The target was a CRISPR-associated Csn2 family protein from Ligilactobacillus agilis.

Target sequence: MKLSYQGYDEVQIDEGKITVIATNNPTVYKDLILGVKDYNDKVKAYSDDFSLINNNLAFDFDGDALINHDLDKRYKLELVNKITEGLAPHVRTSIEKKARELFTLLQESLFMTDIPLEVSFDGDVKRLLKYANIHLHPSISNDAYGIIESDLKLHIECDDKSCIVFNNLASYMTQEQFRELQYVNNEIGTKVLLIEFSDLDKKDYYKNCNYYYIDADFVGWYF

Starting binder: SAEIARNVEGGRRPRNGEEAREYARYAMEDMKNPEDGRQLVKKYKRNAAEDDDDDVAEDLLDLLD

All structures and outcomes here were computational predictions, not laboratory measurements.

The first design put histidine in place of Asp30 and methionine in place of Lys42 in the binder. Asp30, on helix 2, had no lasting target contact, while Lys42, on helix 3, hydrogen-bonded to the backbone of target Cys158. Predicted affinity rose, and this became the current lead. His30 also stayed off the target, but Met42 lay against target Glu78 and Asp160, and binder Arg46 gained packing against that same glutamate. The added packing may have helped, although neither edit was tested alone.

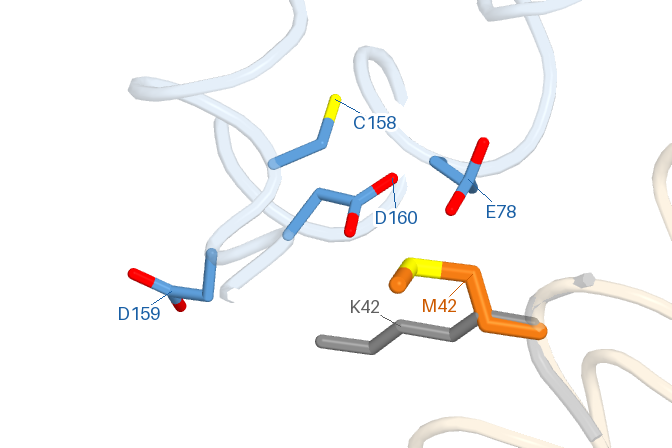
Methionine (orange) in place of Lys42 (gray), with target Glu78, Cys158, Asp159 and Asp160 in blue. The close-ups each come from a single predicted structure, whose polar contacts are dashed; some don't hold up in repeat predictions, and the text doesn't count them.

Next came methionine in place of both Leu40 and Glu50 on helix 3. Leu40 had rested against target Asn56 and Leu57, and Glu50 had formed a salt bridge with target Arg74. Predicted affinity held about level, so neither edit was kept. Met40 touched the same partners as the leucine, and Met50 lay along target Lys73 and Arg74. Packing against these long side chains may have made up for the lost charge pair.

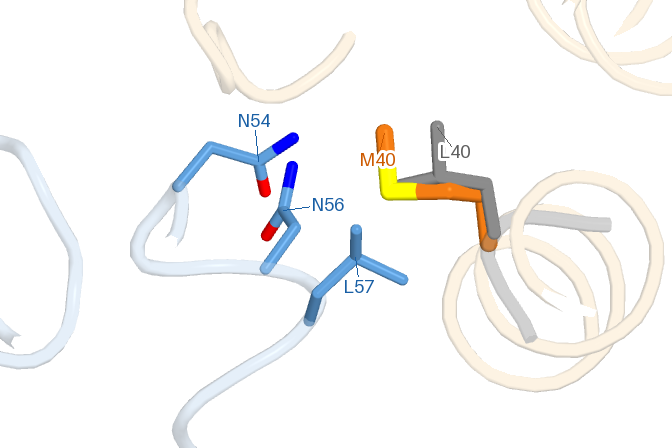
Methionine in place of Leu40, with target Asn54, Asn56 and Leu57.

On helix 4, asparagine went in place of Leu61, which had packed against target Leu77, Glu78 and Asn81. The edit raised predicted affinity and joined the current lead. Asn61 still touched target Leu77, and it added hydrogen bonds to that residue's backbone and to target Asn81. An amide probably suited this partly polar patch because it could pair with groups that leucine could only cover.

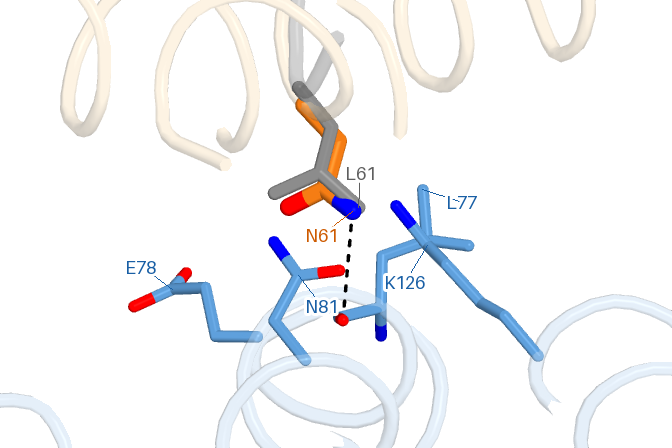
Asparagine in place of Leu61, with target Leu77, Glu78, Asn81 and Lys126.

Another helix 4 design had proline in place of Glu58, a residue that only grazed target Leu77 and Lys130. Predicted affinity fell, and the edit was dropped. Pro58 brushed target Leu77, binder Arg13 met target Tyr39, and binder Glu35 and Arg38 came near like charges on target Asp159 and Lys82, respectively. Proline lacks a backbone amide hydrogen, so it may have disturbed the helix and shifted the binder's fit.

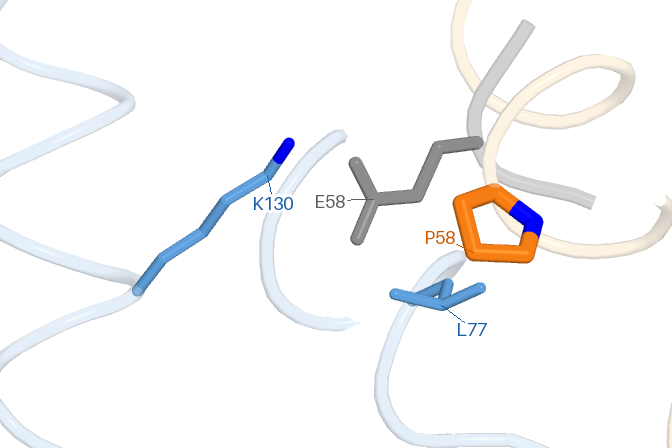
Proline in place of Glu58, with target Leu77 and Lys130.

Glutamate in place of Asp52 was then paired with leucine in place of Asn61. Asp52, in a binder loop, had a salt bridge to target Lys73, and Asn61 had its hydrogen bonds to target Leu77 and Asn81. Together the edits lowered predicted affinity, leaving the current lead unchanged. Glu52 preserved the salt bridge, whereas Leu61 kept only the packing against target Leu77. The lost hydrogen bonds were the likelier cause, given the earlier comparison of leucine and asparagine here.

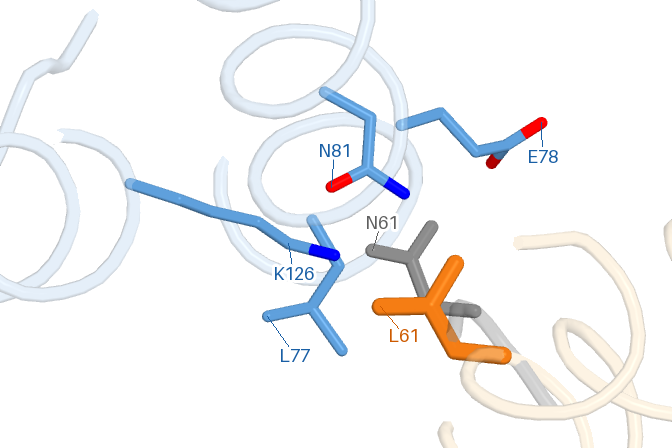
Leucine in place of Asn61, with target Leu77, Glu78, Asn81 and Lys126.

In the loop after helix 1, glutamine was tried in place of Gly11, which lay at the edge of contact with target Asp38, Asn54 and Asn56. Predicted affinity fell sharply, and the glycine stayed. The binder could not be placed reliably on the target, so its new contacts were unknown. Possibly the loop needed glycine's small size or its unusual range of backbone angles.

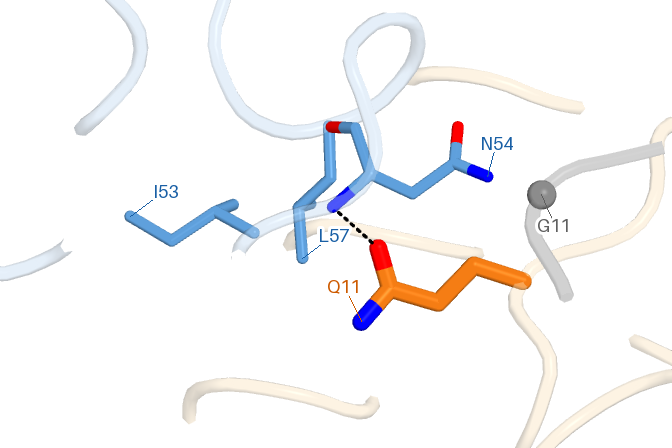
Glutamine in place of Gly11, with target Ile53, Asn54 and Leu57.

The next design carried isoleucine in place of Glu50, the helix 3 salt-bridge partner of target Arg74. There was little change in predicted affinity, and the edit was not adopted. Ile50 packed against the same arginine. As with methionine, nonpolar contact appeared to be a roughly even trade for the charge pair.

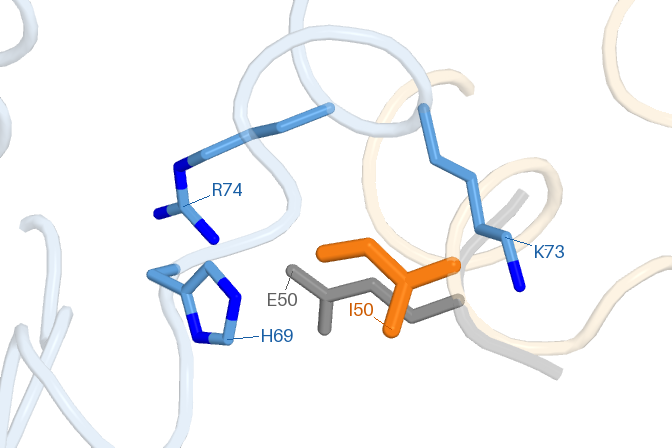
Isoleucine in place of Glu50, with target His69, Lys73 and Arg74.

At the binder's C-terminus, asparagine went in place of Asp65, which had formed a salt bridge with target Lys126 while sitting near the like charge of target Glu85. Predicted affinity stayed about the same, and the current lead stood. Asn65 only skimmed target Asn81, Glu85 and Lys126, while binder Lys43 gained packing against target Asn56. Removing the charge probably cancelled an attraction and a repulsion together.

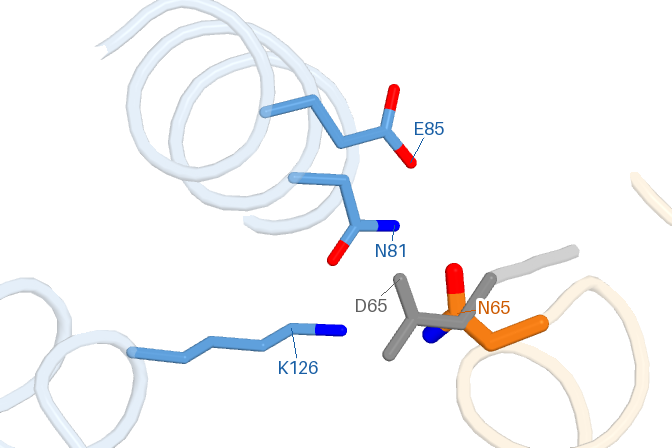
Asparagine in place of Asp65, with target Asn81, Glu85 and Lys126.

Serine was also tried in place of Asp65, with its mixed neighbours, target Glu85 and Lys126. Predicted affinity rose, making this design the current lead. Ser65 hydrogen-bonded to target Lys126, and binder Asp62 gained a salt bridge to target Lys130. Both serine and asparagine removed the repulsion, but only serine kept a definite bond to the lysine, which may explain the difference.

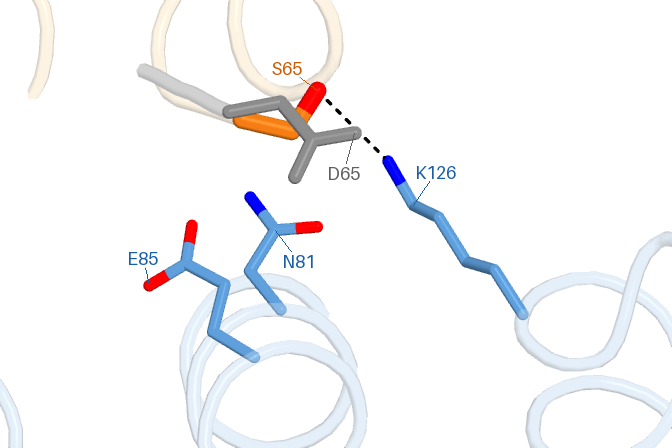
Serine in place of Asp65, with target Asn81, Glu85 and Lys126.

Valine in place of Leu60 altered a helix 4 position with no persistent target contact. The edit left predicted affinity essentially unchanged and was set aside. Val60 found no target partner either, and binder Asn61 lost a backbone hydrogen bond to target Asn81. The position seemed to tolerate a smaller hydrophobic side chain.

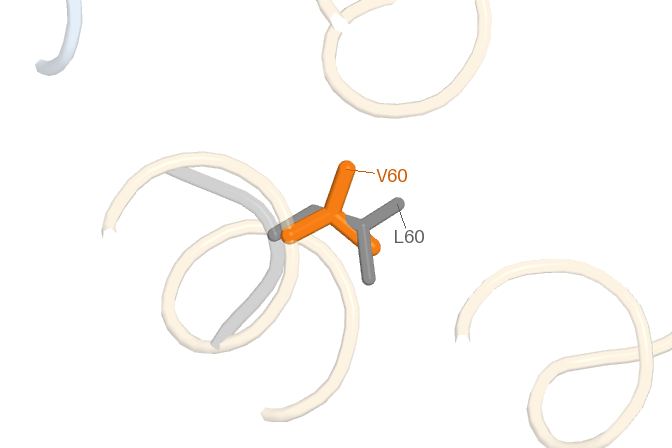
Valine in place of Leu60, with no target residue near enough to draw.

One design combined phenylalanine in place of Arg13, arginine in place of Gln39, isoleucine in place of Ala49 and aspartate in place of Ser65. Loop residue Arg13 had hydrogen-bonded to target Asn56 and the backbone of target Lys37. On helix 3, Gln39 had bonded to the target backbone at Asp159 and Lys161, and Ala49 had grazed target Lys73. Ser65 had held target Lys126. Predicted affinity fell steeply, and all four edits were discarded. No dependable arrangement of the complex emerged. Disrupting several polar contacts at once was a plausible cause, but no single edit could be blamed.

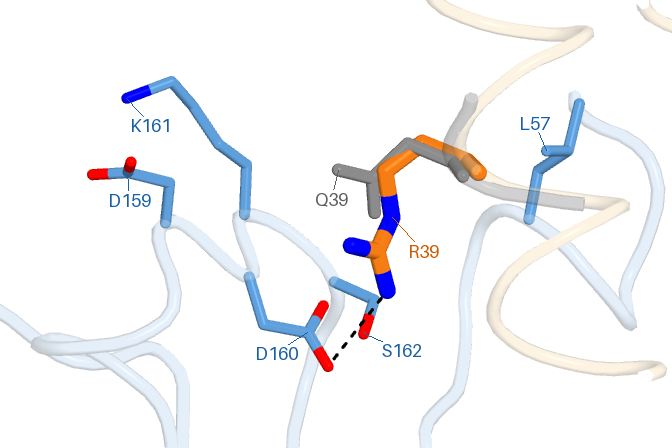
Arginine in place of Gln39, with target Leu57, Asp159, Asp160, Lys161 and Ser162.

On helix 2, tryptophan went in place of Tyr23, which had no regular partner on the target. Predicted affinity hardly moved, so the tyrosine remained. Trp23 likewise made no steady contact, and binder Arg13 lost its hydrogen bond to target Asn56. A larger ring presumably had little to offer away from the interface.

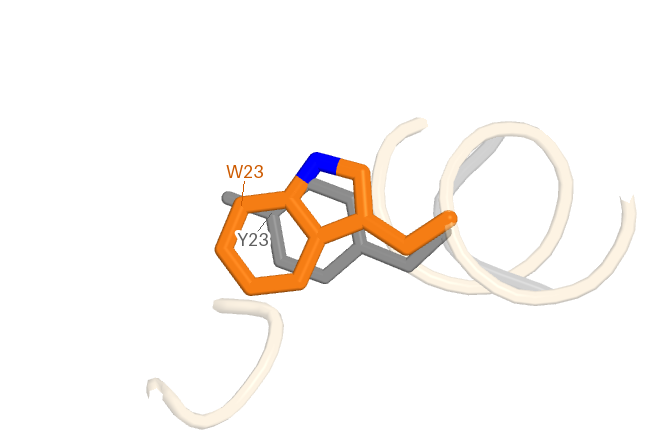
Tryptophan in place of Tyr23, with no target residue near enough to draw.

Another design had arginine in place of Glu9, tyrosine in place of Gly11, lysine in place of Arg13 and glutamate in place of Leu40. Glu9, on helix 1, had brushed target Asn54, and Leu40 had packed against target Leu57. The Gly11 backbone had hydrogen-bonded to target Asn56, and Arg13 to target Lys37 and Asn56. A large fall in predicted affinity followed, and the current lead was retained. Tyr11 lay against target Asn54, Asn56 and Leu57, and Glu40 still touched that leucine, but Arg9 and Lys13 had no stable partners. Binder Asp36 left target Leu57, while binder Lys43 traded its salt bridge with target Asp160 for contacts with target Leu57 and Phe59. The new packing apparently could not offset these losses, though the edits' separate effects were unresolved.

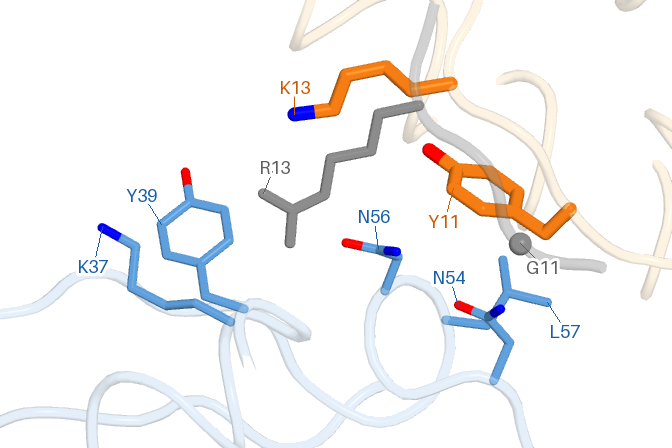
Tyrosine in place of Gly11 and lysine in place of Arg13, with target Lys37, Tyr39, Asn54, Asn56 and Leu57.

Aspartate was then put in place of Met42, which had lain against target Glu78 and Asp160. Predicted affinity fell far below that of the current lead, so methionine was kept. Asp42 set a negative charge beside target Glu78, and binder Gln39 lost its hydrogen bonds to the target backbone. Gains elsewhere included a salt bridge from binder Glu58 to target Lys130. Repulsion from the acidic patch probably unsettled helix 3.

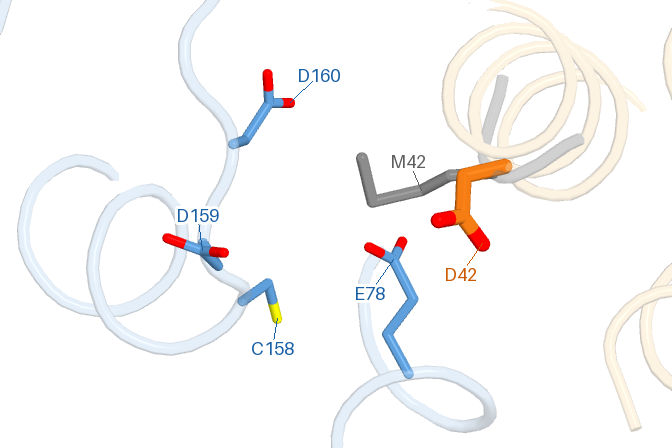
Aspartate in place of Met42, with target Glu78, Cys158, Asp159 and Asp160.

The next design brought aspartate in place of Asn7 on helix 1, asparagine in place of Asp51 on helix 3, and lysine in place of Glu58 with valine in place of Leu60 on helix 4. Only Glu58 had a steady target contact, against Leu77. Predicted affinity rose, and all four edits entered the current lead. Lys58 merely grazed target Leu77, and the other three stayed off the interface. Binder Arg13 exchanged its hydrogen bond to target Asn56 for a salt bridge to target Asp38, and binder Lys43 and Ala49 gained packing against target Leu57 and Lys73, respectively. Binder Asp62 lost a salt bridge to target Lys126. The edited residues' own contacts did not explain the gain, which may have been indirect.

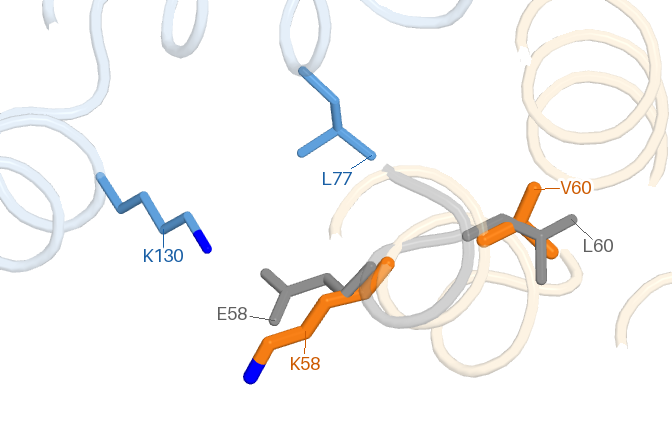
Lysine in place of Glu58 and valine in place of Leu60, with target Leu77 and Lys130.

Lysine was tried in place of Arg46 on helix 3. The arginine had formed salt bridges with target Asp60, Glu78 and Asp160 and packed against target Arg74, Tyr75 and Glu78. Predicted affinity fell heavily, and the edit was rejected. Lys46 still paired with both aspartates and touched target Arg74, but lost target Glu78 and Tyr75. Binder Gly11, Arg13 and Lys45 also lost polar contacts. Since the charge was unchanged, arginine's longer reach and broad guanidinium group were probably what let it span this acidic cluster.

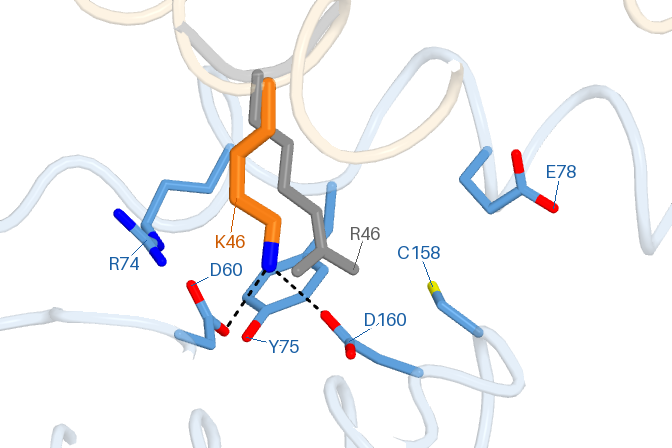
Lysine in place of Arg46, with target Asp60, Arg74, Tyr75, Glu78 and Asp160.

On helix 4, proline went in place of Asp62, the salt-bridge partner of target Lys130. Predicted affinity fell by a wide margin, and the aspartate stayed. Pro62 had no lasting target contact, and binder Glu9, Gly11 and Arg13 lost their respective bonds to target Asn54, Asn56 and Asp38. Besides removing a charge pair, proline may have distorted the helix and changed how the whole binder sat.

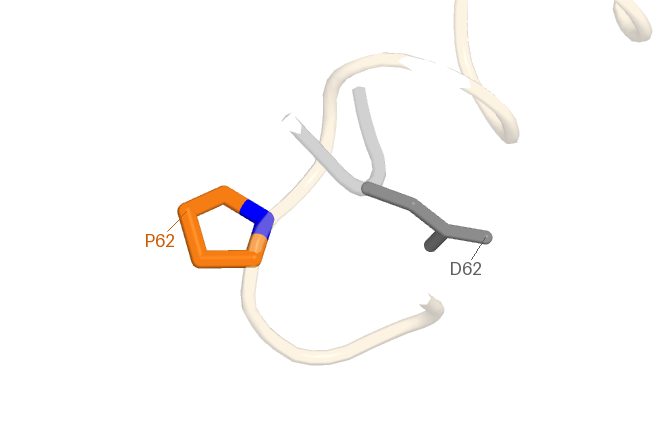
Proline in place of Asp62, with the old binder laid onto the new pose and no target residue near enough to draw.

The best design overall was the lead that acquired Asp7, Asn51, Lys58 and Val60 on top of His30, Met42, Asn61 and Ser65. Its predicted affinity had risen far above that of the starting binder, and its interface was modelled with confidence.

Final binder: SAEIARDVEGGRRPRNGEEAREYARYAMEHMKNPEDGRQLVMKYKRNAAENDDDDVAKDVNDLLS

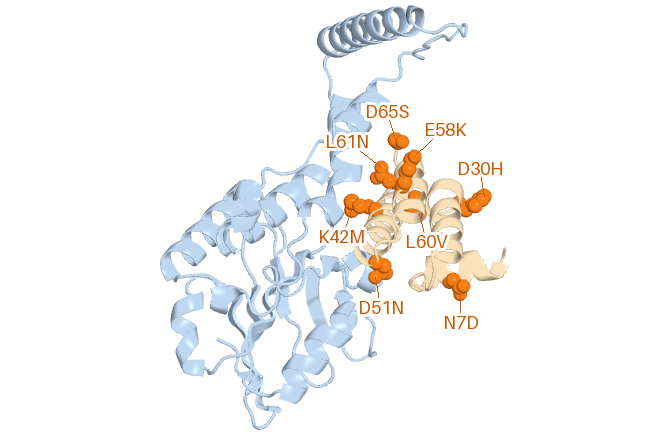
The final complex, with the target pale blue, the binder pale orange and side chains that differ from the start as orange spheres.

The predictions favored a binder whose helix 3 met the target's acidic cluster of Asp60, Glu78 and Asp160. On that helix they preferred arginine to lysine at position 46 and methionine to aspartate at 42. Binder Lys43 and Lys45 supplied further salt bridges, Gln39 bonded to the target backbone, and Leu40 covered target Leu57. Binder position 50 accepted either glutamate or a nonpolar side chain against target Arg74.

Toward the binder's C-terminus, the predictions favored short polar side chains: asparagine at 61 for target Leu77 and Asn81, aspartate at 62 for target Lys130, and serine at 65 for target Lys126. In the loop after helix 1 they favored glycine at 11, and every lead kept Arg13, though it was never edited alone. The changes to avoid, by these predictions, were bulk at binder position 11, negative charge at 42, loss of the arginine at 46, and proline in helix 4.